# Fitting an antibody to a bacterial ferredoxin domain

The target, a bacterial 4Fe-4S ferredoxin-type domain-containing protein, poses a mixed chemical problem. Its helices expose greasy side chains, which favor burial, beside polar amides, which need hydrogen-bond partners once water is displaced. All structures and effects described here come from computation rather than experiment.

Target: MAEIRIDKDKCKGCFLCIQFCPLNCLEASQDLNKRGNQYAKKREGKKCAGCGNCYLVCPDVCIELYE

Starting antibody Fv: VH: QVQLVQSGSELKKPGASVKVSCKASEYTSTDLIMNWVKQAPGQGFEWMGWIIIRAGKPTYAQGFTGRFVFSLDTSVSTAYLQISSLKAEDTATYYCANVTDNGLDYWGQGTTVTVSS VL: DVVMTQTPPSLPVNPGEPASISCRSSQSLLQNYGITFLHWYLQKPGQSPQLLIYKVSNRASGVPDRFSGSGSGTDFTLKISWVEAEDVGVYFCSQLLRGRITFGGGTKLEIK

In silico complex, binder last:
Amino acid sequence: MAEIRIDKDKCKGCFLCIQFCPLNCLEASQDLNKRGNQYAKKREGKKCAGCGNCYLVCPDVCIELYE
Amino acid sequence: QVQLVQSGSELKKPGASVKVSCKASEYTSTDLIMNWVKQAPGQGFEWMGWIIIRAGKPTYAQGFTGRFVFSLDTSVSTAYLQISSLKAEDTATYYCANVTDNGLDYWGQGTTVTVSS
Amino acid sequence: DVVMTQTPPSLPVNPGEPASISCRSSQSLLQNYGITFLHWYLQKPGQSPQLLIYKVSNRASGVPDRFSGSGSGTDFTLKISWVEAEDVGVYFCSQLLRGRITFGGGTKLEIK
Repeated sequence: MAEIRIDKDKCKGCFLCIQFCPLNCLEASQDLNKRGNQYAKKREGKKCAGCGNCYLVCPDVCIELYE
Repeated sequence: QVQLVQSGSELKKPGASVKVSCKASEYTSTDLIMNWVKQAPGQGFEWMGWIIIRAGKPTYAQGFTGRFVFSLDTSVSTAYLQISSLKAEDTATYYCANVTDNGLDYWGQGTTVTVSS
Repeated sequence: DVVMTQTPPSLPVNPGEPASISCRSSQSLLQNYGITFLHWYLQKPGQSPQLLIYKVSNRASGVPDRFSGSGSGTDFTLKISWVEAEDVGVYFCSQLLRGRITFGGGTKLEIK
């Protein structure tokens, strides 16, 4: 349905996006980004309904939703 | 910083409705995640749910999925809590509060709703 | 939902003495990414709550360093290394898990 794109190197690892995703489409990475943080990433096999909560709650992290 | 200003306290009869407003200051971020919190007299807090001001999509806590409606007017950065069919047990102070990863960091001053026959 | 059990419900303390407040969650608040959304608030008489401690141990802006938080998993503690008259009020813990918030029942701190 919707595609989630995350600029991993902008993520500070606060993970509000995970807390506010009703479909559990996001998870914390196992590796670190260039800033030294775990970052939010799309869970494999989960389908996003495009609610927009994740990009709306994420401070300074660029999450984009595409149709 | 964010300032949240709530509407004035109200005295209501059972069966009436009330609508509490919570206005975010004009110099605040439009990305607020507004929570509603109930504090009955002499009691602790009950989280009622949240609404993202910019998106208008509410989520309700268990126990607050019936007579309670969260809404907003995005043009004035104002969130609303409406309680219909008021009961004595709705007597409480209702707070709006913003949540971030640092918790409920900004609270309104509270609106006391008193339901009395 | 996560139940937060807070003890004691009432805490009379002499000025200058330490105070300790416990908060226990019904399920672990540990996340695999090292952040625990466990926070502490103070509601002074007649006021709205104010944030004291966030993410277990971080003091909010303007909070004196005599306030400290600790804990992990299910057991969390707020400590006041010495109590002053201005500390009177009700202290609450809270947690955020899966987008849902619950609060402890509160601890009323009073000066003896």

HC and LC mark the antibody's heavy and light chains, numbered sequentially along each; unprefixed residues belong to the target. Initially, the HC loops cover Cys14, Leu16, Phe20, Leu56 and Val57, while the LC loops surround Gln19. Each mutant is compared with the parent, the best design so far.

## Mutant 1

Would HC Trp50 to Leu, HC Val99 to Ile, LC Asn32 to Ile and LC Leu96 to Val help or hurt the interaction? Neither, really, in the prediction, so the parent stays.

The shorter LC Val96 keeps Gln19 but loses Phe20, which HC Leu50 still touches and HC Ile99 now reaches. LC Ile32 meets Glu27, while LC Tyr33 loses its hydrogen bond to Gln19. Gains and losses may cancel.

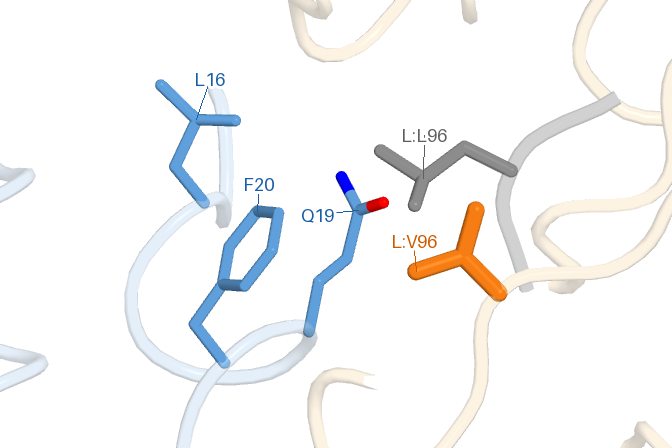
LC Leu96 to Val near Leu16, Gln19 and Phe20, with the old side chain gray, the new one orange and target residues blue. The close-ups each come from a single predicted structure, whose polar contacts are dashed; some don't hold up in repeat predictions, and the text doesn't count them.

## Mutant 2

Suppose HC Asp31 to Val, HC Asp101 to Glu and LC Asn32 to Ser were introduced. What would happen to binding? It would likely improve, and this mutant becomes the parent.

In CDR-H3, HC Glu101 keeps aspartate's contacts with Cys14 and Leu16, and its extra methylene lets it form a salt bridge with Lys12. That is a plausible cause, though not isolated. The other two positions make no steady contact before or after.

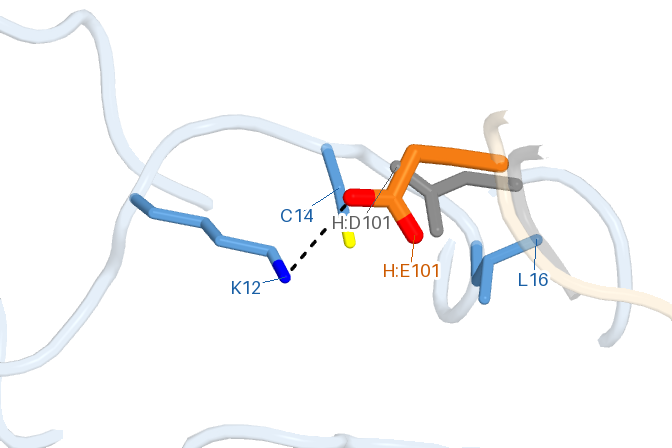
HC Asp101 to Glu near Lys12, Cys14 and Leu16.

## Mutant 3

How would HC Val31 to Asp, HC Leu32 to Phe, HC Ile52 to Leu and LC Gln31 to His change engagement with the target? They weaken predicted engagement and are discarded.

The complex cannot be modelled reliably. In the parent, HC Leu32 rests against Pro59, HC Ile52 covers Leu56 and Val57, and LC Gln31 grazes Gln19. New shapes might disturb these fits, but no culprit can be identified.

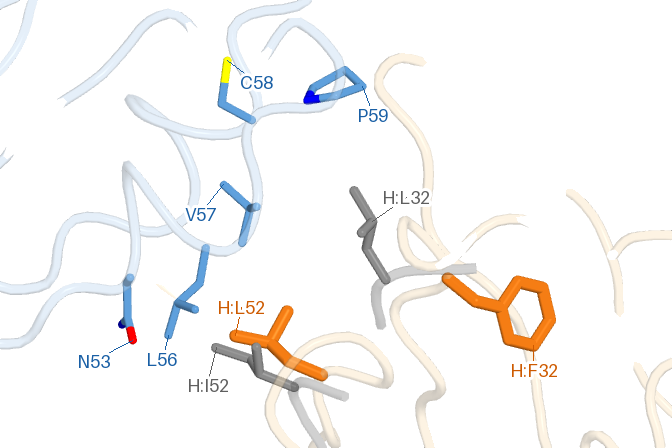
HC Ile52 to Leu and HC Leu32 to Phe near Asn53, Leu56, Val57 and Pro59.

## Mutant 4

Consider HC Ala55 to Met with LC Gln31 to His, LC Arg98 to Leu and LC Arg100 to Leu. Do they raise, lower or preserve binding? They lower predicted binding, so the parent stays.

Locally, little changes: HC Met55 still touches Leu56, LC His31 grazes Gln19, LC Leu98 keeps the backbone hydrogen bond to Gln19, and LC Leu100 makes no steady contact. The cost may lie elsewhere, since HC Lys57 loses its hydrogen bond to Asn53, HC Glu101 its salt bridge and LC Ile35 its contact with Cys14.

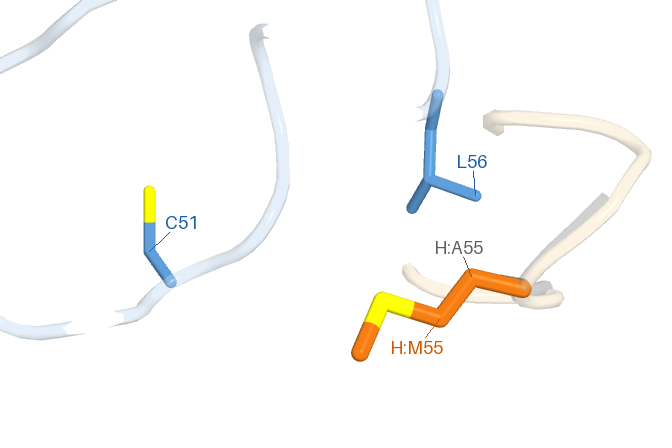
HC Ala55 to Met near Cys51 and Leu56.

## Mutant 5

Does HC Ile33 to Leu, together with HC Ala55 to Ser, favor binding or disfavor it? The pair is predicted to disfavor it and is dropped.

HC Leu33 touches Phe20 and Val57, as isoleucine does. HC Ser55, however, only brushes Leu56, and a hydroxyl suits that greasy neighbor less than alanine's methyl. This, and the lost bond from HC Lys57 to Asn53, could explain the decline.

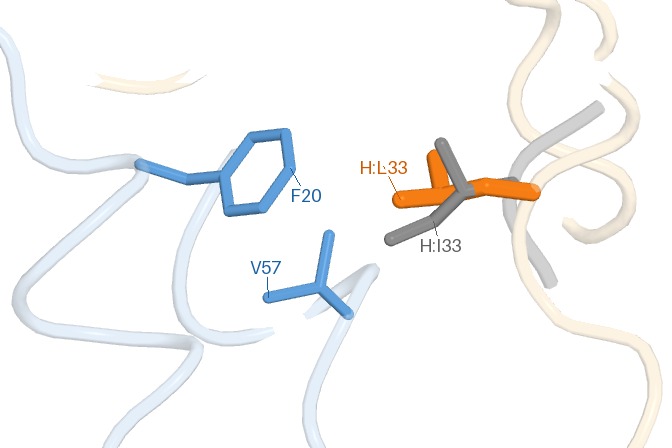
HC Ile33 to Leu near Phe20 and Val57.

## Mutant 6

Would LC Leu96 to Gln, LC Leu97 to Asp and LC Gly99 to Lys help or hurt? Hurt, according to the prediction; none is kept.

CDR-L3 loosens around Gln19. LC Gln96 scarcely reaches it, LC Asp97 loses a faint contact, and LC Lys99 lacks glycine's backbone hydrogen bonds. LC Tyr33 loses its bond too. LC Arg98 gains contact with Gln19 and a hydrogen bond to Asn24, apparently too little to compensate.

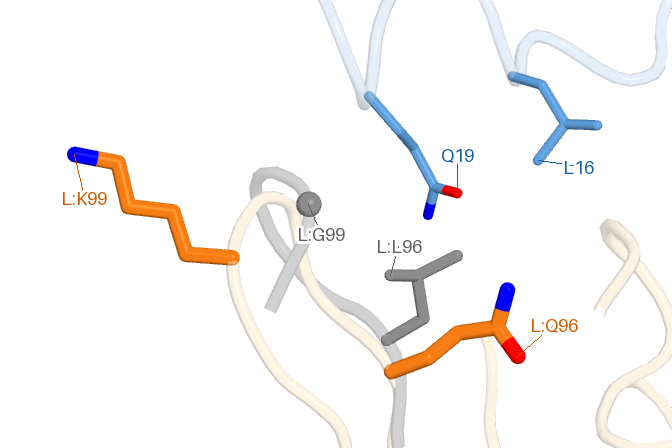
LC Leu96 to Gln and LC Gly99 to Lys near Leu16 and Gln19.

## Mutant 7

Suppose HC Glu101 to Gly, LC Ile35 to Val and LC Gly99 to Asp were introduced. What would happen? Binding would probably weaken sharply, so the parent stays.

No dependable model of the complex emerges. Glycine removes the side chain that reaches Lys12, Cys14 and Leu16, valine shortens another Cys14 partner, and aspartate puts a charge where the LC backbone meets Gln19. Any could contribute.

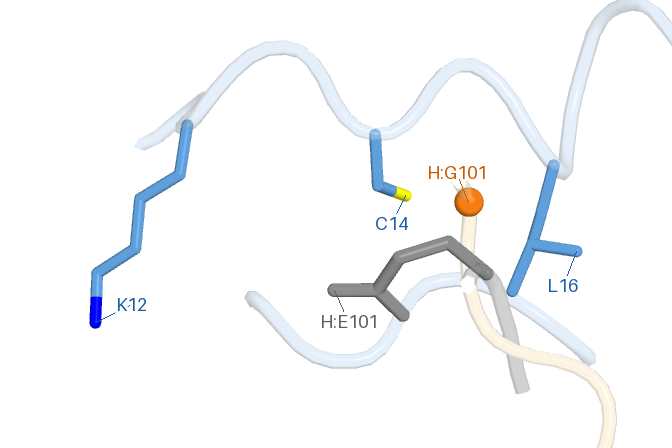
HC Glu101 to Gly near Lys12, Cys14 and Leu16.

## Mutant 8

How would HC Trp50 to Thr, HC Ala55 to Val and HC Glu101 to Leu change engagement? They greatly weaken predicted engagement and are discarded.

Again the binding geometry is uncertain. Threonine offers Phe20 much less surface than tryptophan, valine adds branching beside Leu56, and leucine cannot pair with the charge of Lys12. These possible costs cannot be separated.

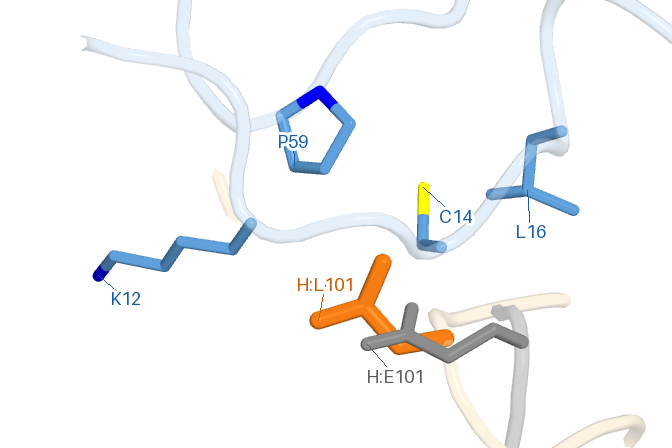
HC Glu101 to Leu near Lys12, Cys14, Leu16 and Pro59.

## Mutant 9

Consider LC Tyr33 to Phe with LC Leu97 to Thr. Does the pair raise, lower or preserve binding? It lowers predicted binding, and the parent stays.

In CDR-L1, the ring still lies against Phe15, Ile18 and Ala28, but without its hydroxyl it cannot hydrogen-bond to Gln19. LC Ile35 also loses Cys14. LC Thr97 skims Gln19 as leucine does, making the missing hydroxyl the likelier cause.

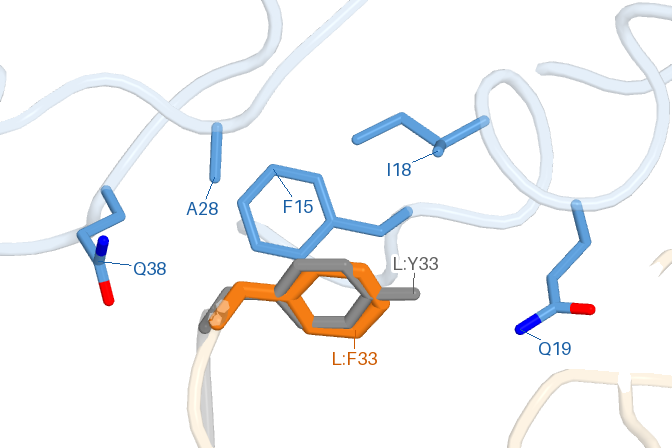
LC Tyr33 to Phe near Phe15, Ile18, Gln19 and Ala28.

## Mutant 10

Do HC Ile52 to Ala, LC Leu97 to Phe and LC Gly99 to Pro favor binding or disfavor it? Neither, the prediction suggests, so the parent stays.

HC Ala52 loses Val57 and most contact with Leu56, while LC Phe97 remains marginal to Gln19. LC Pro99, lacking a backbone NH, trades hydrogen bonds with Gln19 for contact with Phe20. New packing elsewhere, including HC Trp50 against Asn53 and LC Phe37 against Leu16, may offset the losses.

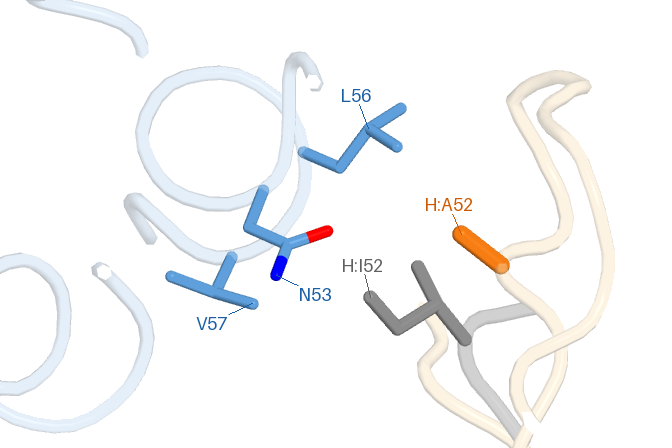
HC Ile52 to Ala near Asn53, Leu56 and Val57.

## Mutant 11

Would HC Ser29 to Tyr and LC Gly99 to Leu help or hurt? Neither, by prediction, and they are not kept.

HC Tyr29 reaches Val61, where serine only grazes Pro59. LC Leu99 keeps the backbone-to-backbone bond with Gln19 and adds contact with Phe20 and Pro22, while LC Gln31 and LC Arg98 gain hydrogen bonds. The contacts do not explain why no benefit follows.

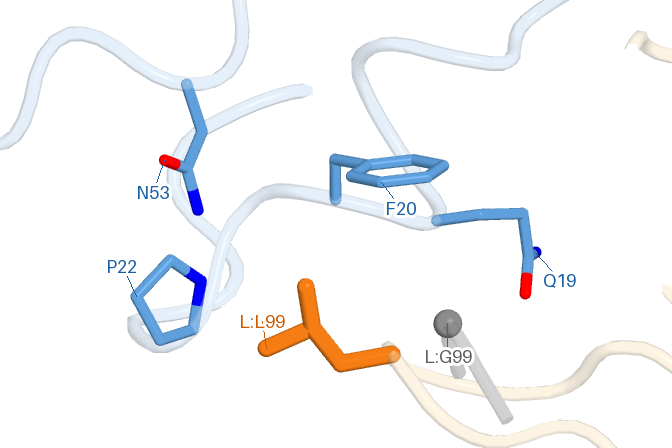
LC Gly99 to Leu near Gln19, Phe20, Pro22 and Asn53.

## Mutant 12

Suppose HC Leu32 to Gly, HC Arg54 to Tyr, HC Lys57 to Asn and LC Tyr33 to Leu were introduced. What would happen? Binding would probably become much weaker, so the parent stays.

The complex has no trustworthy model. Glycine removes the side chain against Pro59, asparagine may be too short to bond with Asn53, and leucine lacks the ring and hydroxyl used around Phe15 and Gln19. HC Arg54 only skims Tyr55 and Leu56 in the parent. Blame cannot be apportioned.

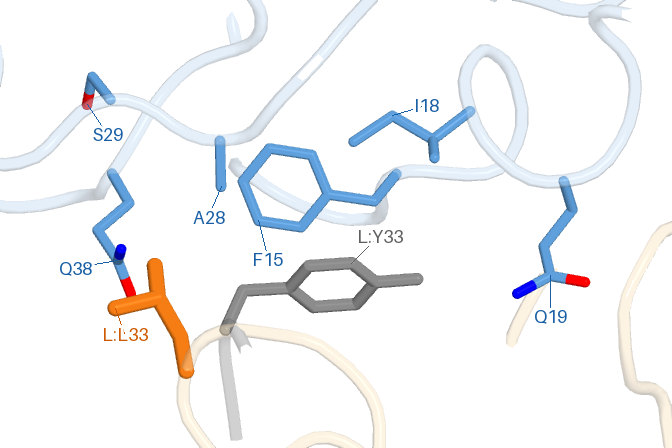
LC Tyr33 to Leu, with the mutant laid onto the parent's pose, near Phe15, Ile18, Gln19 and Ala28.

## Mutant 13

How would HC Ile52 to Leu, HC Val99 to Thr, LC Ile35 to Leu and LC Arg98 to Asn change engagement? They strengthen predicted engagement, giving a new parent.

HC Leu52 adds Asn53 to its contacts with Leu56 and Val57, HC Thr99 newly touches Phe20, and LC Leu35 shifts from Cys14 to Phe15. LC Asn98 loses the backbone bond to Gln19 and sits loosely near Pro22 and Asn24. HC Arg54 and LC Ser32 gain hydrogen bonds to the target backbone.

Better fit may outweigh the Lys12 salt bridge, which disappears. HC Leu52 also appears in mutant 3, so its companions evidently matter.

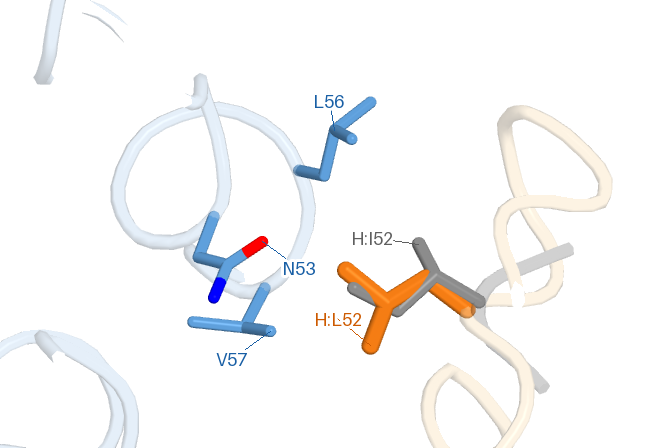
HC Ile52 to Leu near Asn53, Leu56 and Val57.

## Mutant 14

Consider HC Pro58 to Thr with LC Leu96 to Ser. Does the pair raise, lower or preserve binding? It raises predicted binding and is carried forward.

LC Ser96 replaces leucine's packing against Gln19 and Phe20 with a hydrogen bond to Gln19, and LC Asn98 gains a backbone bond there. A short hydroxyl may reach a position that the longer glutamine of mutant 6 misses. HC position 58 makes no steady contact either way, though removing proline could matter indirectly.

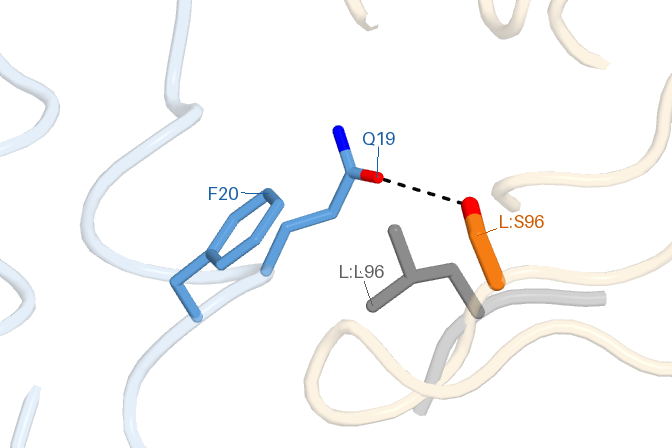
LC Leu96 to Ser near Gln19 and Phe20.

## Mutant 15

Do HC Asn102 to Arg and LC Arg100 to Leu favor binding or disfavor it? Neither, the prediction suggests; the parent stays.

These CDR-H3 and CDR-L3 positions make no steady target contact before or after, which probably explains their tolerance of changed charge.

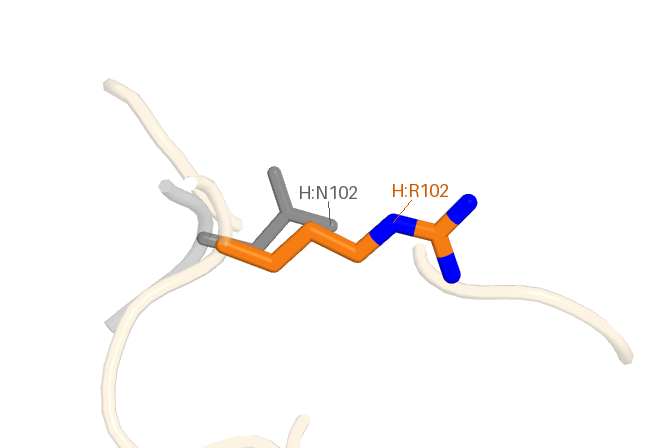
HC Asn102 to Arg, with no target residue close enough to draw.

## Mutant 16

Would HC Ile53 to Thr, HC Asn102 to Arg and LC Ile101 to Ala help or hurt? Help, in the prediction, and all are kept.

None of these positions steadily touches the target before or after. Yet CDR-L1 changes its grip: LC Gln31 gains hydrogen bonds with Asn24, Arg43 and the Ile18 backbone, while LC Ser32 and LC Tyr33 lose contacts along Glu27 to Ser29. The smaller side chains may let loops settle differently, but the cause is unresolved.

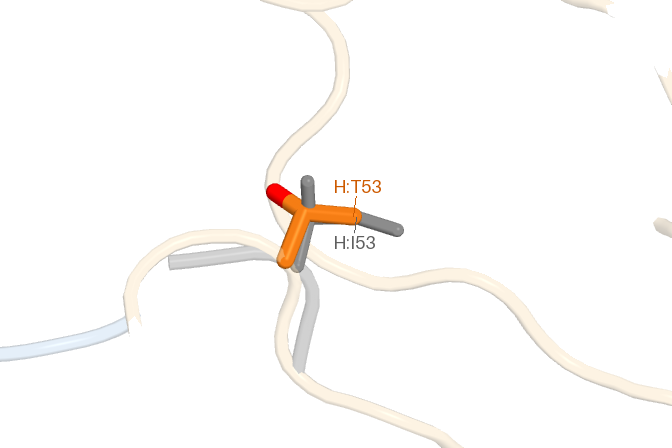
HC Ile53 to Thr, with no target residue close enough to draw.

## The resulting design

Mutant 16 is the best overall, combining the substitutions of mutants 2, 13, 14 and 16. Its interface is confidently modelled, and its predicted binding far exceeds that of the starting antibody.

Its sequence: VH: QVQLVQSGSELKKPGASVKVSCKASEYTSTVLIMNWVKQAPGQGFEWMGWILTRAGKTTYAQGFTGRFVFSLDTSVSTAYLQISSLKAEDTATYYCANTTERGLDYWGQGTTVTVSS VL: DVVMTQTPPSLPVNPGEPASISCRSSQSLLQSYGLTFLHWYLQKPGQSPQLLIYKVSNRASGVPDRFSGSGSGTDFTLKISWVEAEDVGVYFCSQSLNGRATFGGGTKLEIK

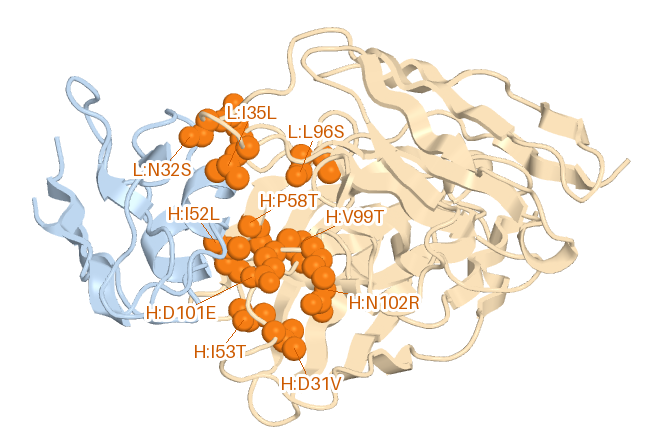
The whole final complex, target pale blue and antibody pale orange, with side chains that differ from the start as orange spheres.

## What this target wants

The predictions favor nonpolar cover for Phe20, Leu56, Val57 and Pro59, supplied by HC Leu32, HC Ile33, HC Trp50, HC Leu52 and a small HC Ala55, with HC Thr99 also meeting Phe20. LC Leu35 covers Phe15 and Ile18. At the edge, the long HC Arg54 and HC Lys57 donate hydrogen bonds to the target backbone and Asn53.

Around Gln19 and Asn24, they favor neutral polar partners: LC Gln31, LC Ser96, LC Asn98 and the backbone of LC Gly99, with LC Phe37 lying against Gln19. Glutamate suits HC position 101 beside Cys14, although its salt bridge appears dispensable.

Because the substitutions come in groups, the cautions are tentative. The predictions argue against charge at LC position 99, glycine or leucine at HC position 101, replacing HC Ala55, and stripping several contacts at once. LC Tyr33 is safer kept, even though its contacts fade in the final model.